# A minibinder on the loops and helices of a Leptospira DUF1877 protein

The surface covered by the binder consisted mostly of loops, with several helices and a short stretch of strand alongside. It belonged to a DUF1877 family protein from Leptospira and offered aromatic rings, exposed backbone and acidic side chains.

Target sequence: MQTPFNIYFHPNELEGTAYIEFLPGNYLGKCWNENSIFLDENTFSIFEDVFEEIIESYDHYAFQELSESKFDVLLQSLGIRLEEIRNDSLFSKSGKTLSLPEKELIQKEIQSNKEGAIEVLERFTLWIQELKKQNIALSILGI

Starting minibinder, 64 residues: MKKITPEEYILTFAALRSALLAAGDEYKKNPGDPKLQEEFMRVKAEFIKFLREHKELKKYVRVS

The predicted pose of the binder on its target:
């Protein structure tokens, strides 16, 4: 069964609230912002550990910020993950914070839809690159 | 910090997560309502505290 991997660009596309919101700039007290993108938990699981490594005390459900100074390391880590997926070498250079069961689950999900995983990660990476050009911090609004 | 069994953790996790999703649904329906925003953030804070207090039990639940 093929796992869908999706990026949502409008809050009206969301069914319920089990989505991580990526908001350009600081959290100013409002969720489901028009300029944000959204990932469901399964889609974000492809690379959530990248955020765990670069955000101190990262939590899946918390509202957290990534400063502009971290965008280069974020983009480098996303590139490594993308290369690992393309080359069928997932977690060969990354995934240090993940348990073996977590790695196995993510591997299975990606194998079910490798092209979808690549597309989502490519689009997310391009979106981050645009924020970096604008020198804008990123808020990660957990569920 | 109280010790709980893996079974207690799984049940409490499910209940707190369900409460979070329900509060989020109400808030999303009326995002300008400060009472709904406060309730959502309160439920979220309770859940995060629970997860932090029992982070060694995280392996008994899946996030997806």

All structures and binding outcomes described here were computed rather than measured.

A script chose the mutations, all in the binder. Each candidate was built from the working design, the highest-ranked sequence up to that point, and its mutations were carried forward only if it ranked higher still.

## Around target Tyr61

The first candidate carried p.Phe47Leu in helix 2, where phenylalanine had rested against target Tyr61. With this mutation, the starting binder was predicted to be outperformed, and the candidate became the working design. Leucine kept the contact, while binder Lys44 settled against the same tyrosine and binder Asp25 gained a hydrogen bond to target Thr17. The smaller side chain may have let the helices seat more closely.

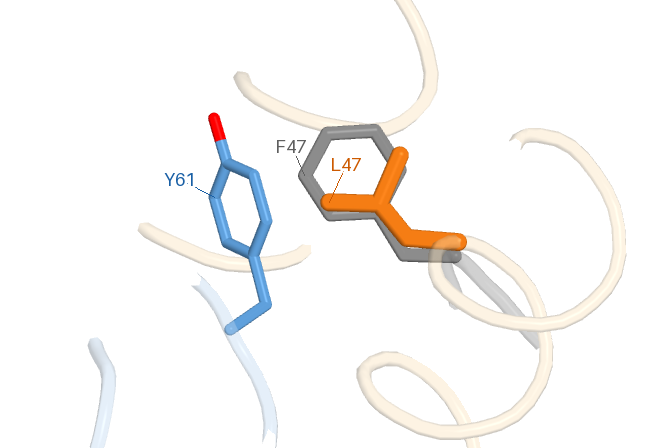
The mutation p.Phe47Leu beside target Tyr61, with the old side chain in gray, the new in orange and the target in blue. Here and below, any dashes link polar atoms that lie close in one sampled model; the text goes by what most predictions agree on, which may be fewer bonds.

In helix 1, p.Leu20Arg replaced a leucine lying against target Tyr61 and Ile143. The complex was predicted to be far looser than with the working design. No reliable arrangement emerged, probably because a long, charged side chain suited this hydrophobic contact poorly.

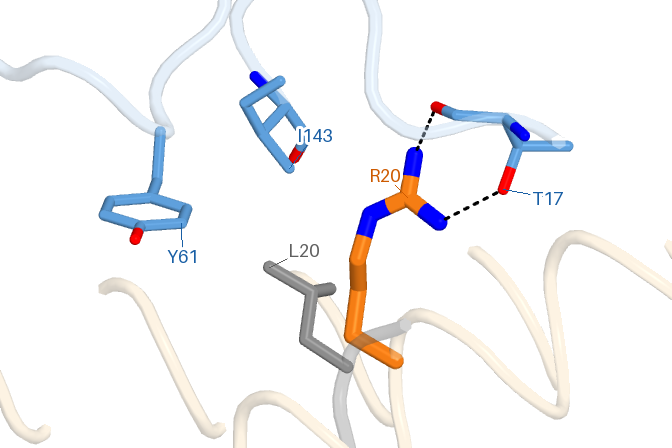
The mutation p.Leu20Arg with target Thr17, Tyr61 and Ile143.

Next, p.Leu47Trp changed the leucine in contact with target Tyr61. Against the working design, it lost heavily on predicted binding. The binder could not be placed with confidence, suggesting that tryptophan was too bulky where leucine had already outranked phenylalanine.

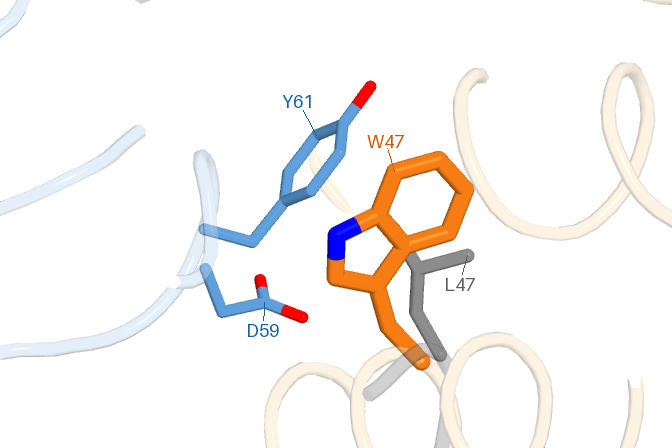
The p.Leu47Trp variant laid onto the earlier pose, near target Asp59 and Tyr61.

## Along both helices and the tail

One candidate combined p.Arg17Gln, p.Lys28Ile and p.Val63Ile. Binder Arg17 had formed a salt bridge with target Glu41 and a hydrogen bond to Tyr61. The lysine had bonded to the target's Gly16 backbone and leaned on Thr17 and Trp32, while the valine grazed target His60. If these mutations went ahead, the working design was expected to remain much the better binder. The pose was uncertain, and although the lost charges offered a plausible cause, no mutation was isolated.

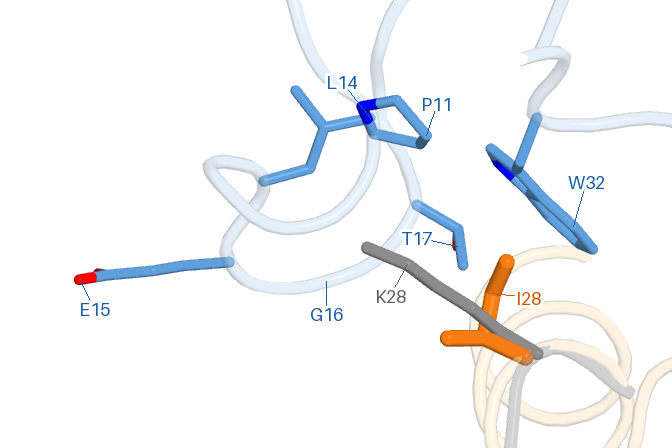
The p.Lys28Ile site laid onto the earlier pose, with target Gly16, Thr17 and Trp32.

In helix 2, p.Phe40Ile replaced a ring that only brushed target Phe63 and Ile143. The modelled complex was much weaker than the working design's and had no dependable geometry. Such light contacts did not explain so large an effect.

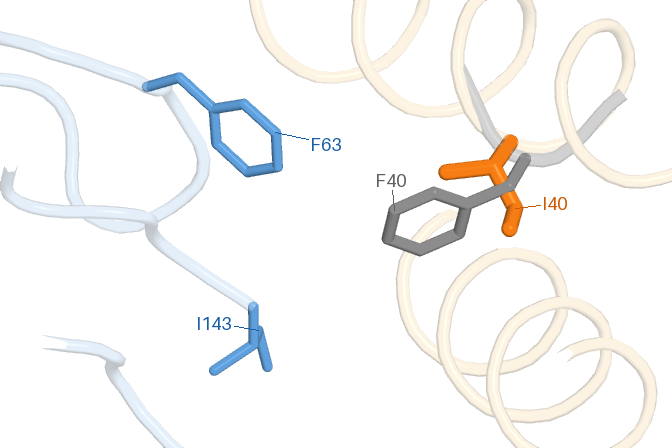
The p.Phe40Ile variant laid onto the earlier pose, beside target Phe63 and Ile143.

The pair p.Lys44Met and p.Arg62His altered helix 2 and the tail. The lysine had hydrogen-bonded to the target backbone at Tyr61 and Ile143 and lain against target Tyr61 and Phe63; the arginine had touched target Glu102. The pair lost badly to the working design on predicted binding, and no convincing pose resulted. Methionine's inability to donate those hydrogen bonds may have mattered, as may the tail mutation.

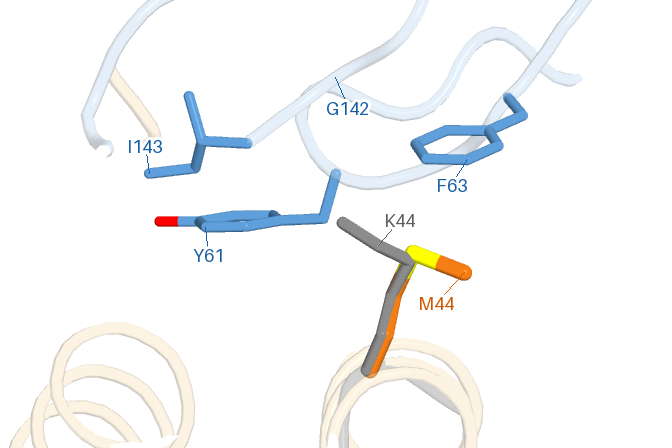
The p.Lys44Met site laid onto the earlier pose, with target Tyr61, Phe63 and Ile143.

Another candidate joined p.Thr12Ile, p.Leu47Phe and p.Arg62Pro. The threonine had no steady partner, the leucine met target Tyr61, and the arginine met target Glu102. With these mutations made, the working design was predicted to stay far ahead. The candidate's placement was unresolved. Phenylalanine had already ranked below leucine here, and proline may also have restricted the tail.

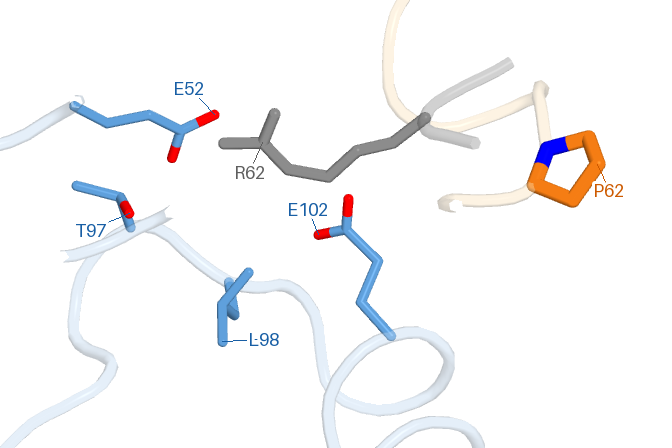
The p.Arg62Pro site laid onto the earlier pose, near target Glu52 and Glu102.

## Facing target Thr17 and Trp32

The mutations p.Gly24Thr and p.Leu47Val replaced a helix 1 glycine that skimmed target Thr17 and Trp32, and the leucine on target Tyr61. The complex was predicted to be looser than with the working design. Threonine made fuller contact with both of glycine's neighbours, but valine had no steady partner. The binder shifted, its Arg17 losing target Glu41 and Tyr61 and its Leu20 leaving that tyrosine. Added bulk at one site or shorter reach at the other could have moved it.

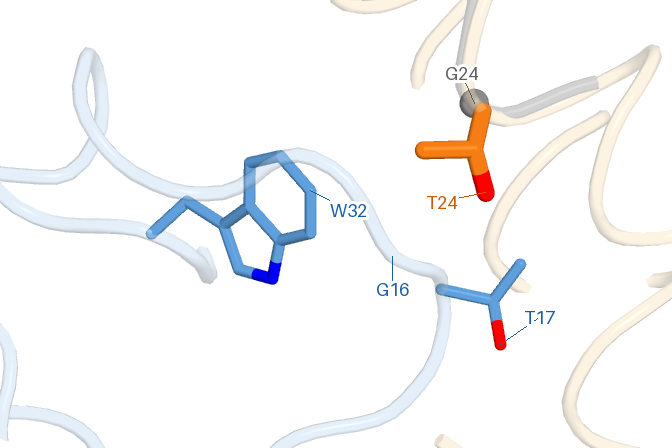
The mutation p.Gly24Thr near target Thr17 and Trp32, with the old binder laid onto the new pose.

One position along, p.Asp25Asn neutralized the aspartate that hydrogen-bonded to target Thr17. Against the working design, it lost on predicted binding. Asparagine only grazed target Glu15 and Gly16, and the pose shifted, again costing binder Arg17 and Leu20 those contacts despite gains elsewhere. The aspartate's bond may have helped hold helix 1 in register.

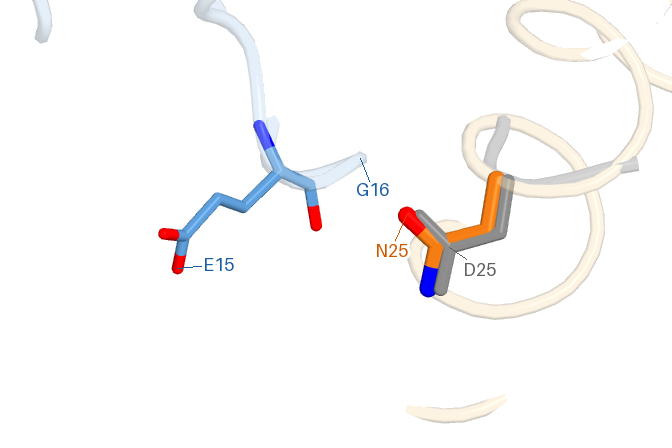
The mutation p.Asp25Asn near target Glu15 and Gly16, with the old binder laid onto the new pose.

Then came p.Phe13His, p.Lys28Phe and p.Leu47Ile. The old phenylalanine and leucine had both touched target Tyr61, and the lysine had met target Gly16, Thr17 and Trp32. With all three in place, the working design was predicted to be outperformed, so they were carried forward. Histidine hydrogen-bonded to target Tyr61, isoleucine kept contact with it, and the new phenylalanine lay against target Gly16 and Trp32. The added polar bond or aromatic contact may have outweighed contacts lost at target Thr17 and Ala18, though the credit could not be divided.

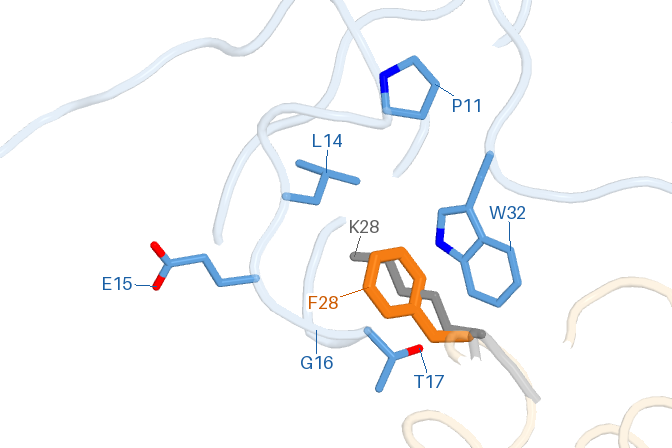
The mutation p.Lys28Phe with target Gly16, Thr17 and Trp32.

## The tail, helix 2 and the target's glutamates

A candidate with p.Arg17Lys, p.Lys59Ser and p.Arg62Phe changed three basic residues. Binder Arg17 had engaged target Glu41 and Tyr61, the lysine had brushed target Ser99, and binder Arg62 now formed salt bridges with target Glu52 and Glu102. The complex was expected to be far looser than with the working design. No trustworthy pose was obtained, possibly because charge pairing suffered at both arginine sites.

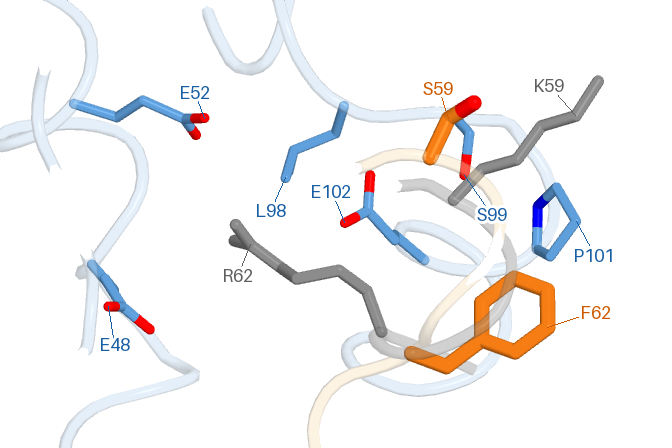
The mutations p.Arg62Phe and p.Lys59Ser near target Glu52, Ser99 and Glu102.

On its own, p.Arg62Met replaced the same arginine between target Glu52 and Glu102. It lost to the working design by a wide margin in predicted binding and gave no settled pose. Since methionine offered a long side chain without a charge, the salt bridges probably mattered.

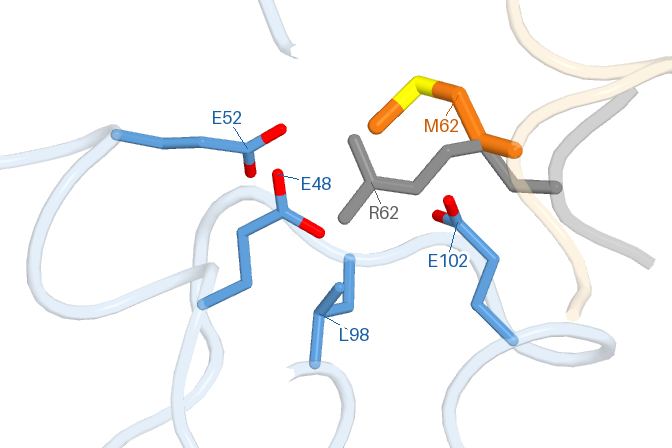
The mutation p.Arg62Met near target Glu48, Glu52 and Glu102.

The neighbouring p.Val63Phe replaced a valine resting on target Pro101 and Glu102. With this mutation, the working design was predicted to be surpassed, and the candidate took its place. The ring lay against target Glu41 and His60, and the residue's backbone hydrogen-bonded to target Tyr61. Binder Arg62 left its former partners. The larger side chain apparently anchored the tail at a new site beside the central tyrosine.

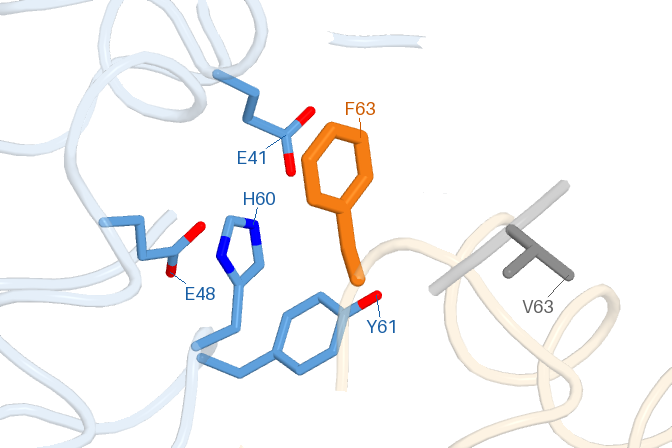
The mutation p.Val63Phe with target Glu41, His60 and Tyr61, the old binder laid onto the new pose.

The pair p.Met41Thr and p.Phe63Thr replaced a helix 2 methionine touching target Phe63, and the tail ring beside target Glu41 and His60. The computed complex was far looser than with the working design. Binder Thr41 had no steady partner, while the tail returned to target Pro101 and Glu102 and regained its earlier salt bridges. Lost hydrophobic contact at either site may have been responsible.

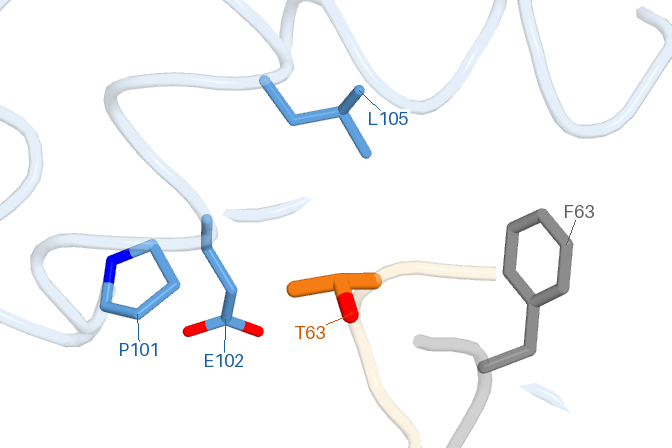
The mutation p.Phe63Thr near target Pro101 and Glu102, with the old binder laid onto the new pose.

Next, p.Thr12Ile accompanied p.Arg62Leu. The threonine still lacked a steady partner, whereas the arginine now hydrogen-bonded to target Asn42 and Ser45, touched Leu105 and formed a salt bridge with Glu109. Against the working design, the pair lost on predicted binding. Isoleucine made no lasting contact and leucine simply rested on target Glu102, so the missing polar bonds seemed the likelier cause.

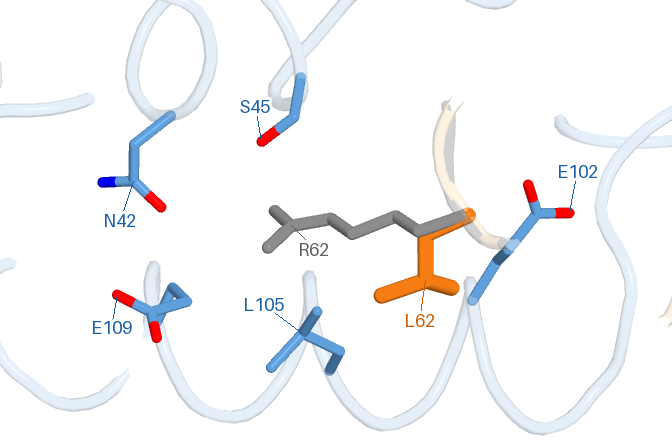
The mutation p.Arg62Leu with target Asn42, Ser45, Glu102 and Glu109.

In helix 2, p.Lys44Leu and p.Leu51Phe replaced the lysine bonded to the target backbone at Tyr61 and Ile143, and a leucine against that tyrosine. If both went ahead, the working design was expected to be the better binder by far. Both new residues touched target Tyr61, and the new leucine also met target Phe63, but the backbone bonds were gone. As with methionine earlier, hydrophobic contact seemed a poor substitute for lysine's amino group, although neither mutation was tested alone.

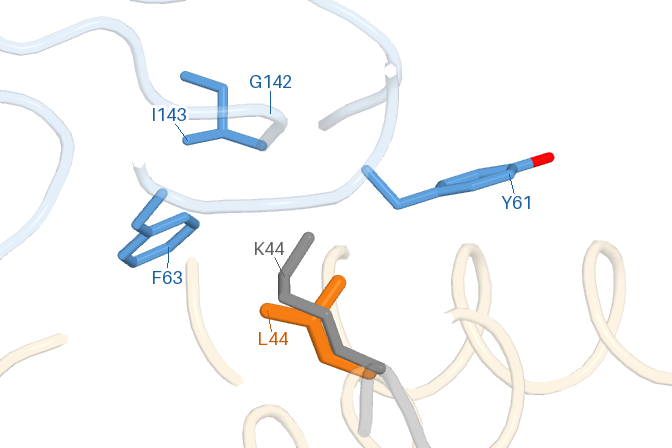
The mutation p.Lys44Leu with target Tyr61, Phe63 and Ile143.

## The rings of target Trp32 and Tyr61

The mutations p.Phe28Trp and p.Ile47Leu changed a ring lying on target Thr17, Cys31 and Trp32, and the isoleucine on target Tyr61. The complex was predicted to be tighter, and this candidate became the working design. Tryptophan covered target Gly16, Thr17 and Trp32, and leucine kept the tyrosine contact, although binder Tyr27 left target Cys31. Either the broader ring or leucine's different branching could have improved the fit.

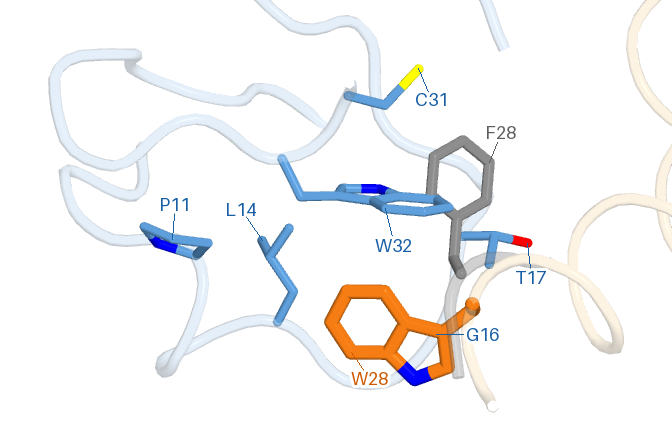
The mutation p.Phe28Trp with target Gly16, Thr17, Cys31 and Trp32.

Another pair, p.Pro31Val and p.Leu47Arg, replaced a loop proline against target Trp32 and the leucine against target Tyr61. It fell far behind the working design in predicted binding, with no credible placement. A charge at a hydrophobic site was one plausible cause, and a less rigid loop another.

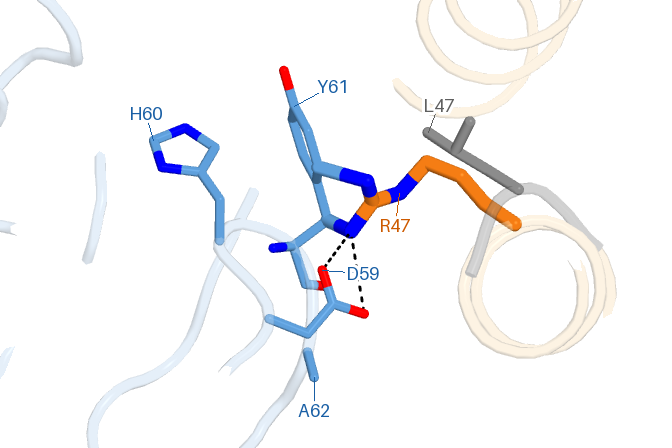
The mutation p.Leu47Arg near target Asp59, His60, Tyr61 and Ala62.

In helix 1, p.Arg17Met, p.Asp25Val and p.Trp28Phe came together. The arginine had bonded to target Glu41 and Tyr61, the aspartate to target Thr17, and the tryptophan had covered target Gly16, Thr17 and Trp32. With these mutations made, the working design was predicted to remain much the stronger binder. The pose could not be established, perhaps because neither methionine nor valine could supply the former polar bonds.

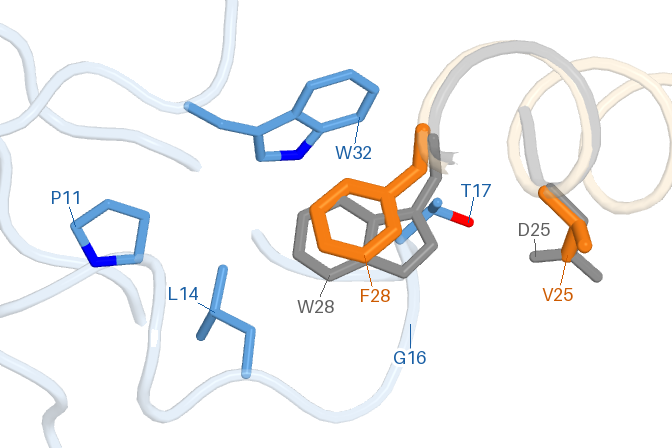
The p.Trp28Phe and p.Asp25Val sites laid onto the earlier pose, with target Gly16, Thr17 and Trp32.

## The interface as a whole

The best design overall differed from the start by p.Phe13His, p.Lys28Trp, p.Phe47Leu and p.Val63Phe. It ranked far above the start in predicted binding, and its interface was modelled with confidence.

Final sequence: MKKITPEEYILTHAALRSALLAAGDEYWKNPGDPKLQEEFMRVKAELIKFLREHKELKKYVRFS

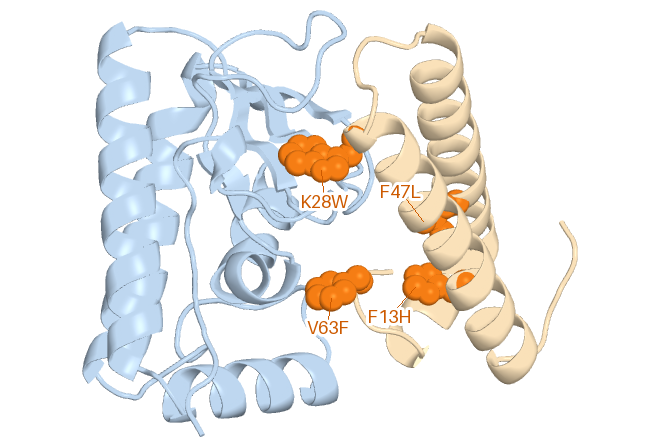
The whole final complex, with the target in pale blue, the binder in pale orange and side chains differing from the start as orange spheres.

The predictions favored a binder that surrounded target Tyr61 with aliphatic side chains at positions 20, 47, 48 and 51, and with hydrogen bonds from His13 and Arg17. They favored aromatic rings at binder position 63, against target Glu41 and His60, and at 28, against target Trp32, although the latter never changed alone. Binder Phe40 and Met41 supplied hydrophobic contact with target Ile143 and Phe63, respectively.

The favored polar contacts were specific: binder Arg17 with target Glu41, binder Asp25 with target Thr17, binder Lys44 with the target backbone, and binder Arg62 with nearby glutamates. The clearest things to avoid, because single mutations isolated them, were arginine at 20, asparagine at 25, isoleucine at 40, tryptophan at 47 and methionine at 62. Less directly, the predictions also argued against trading Arg17 or Lys44 for uncharged side chains.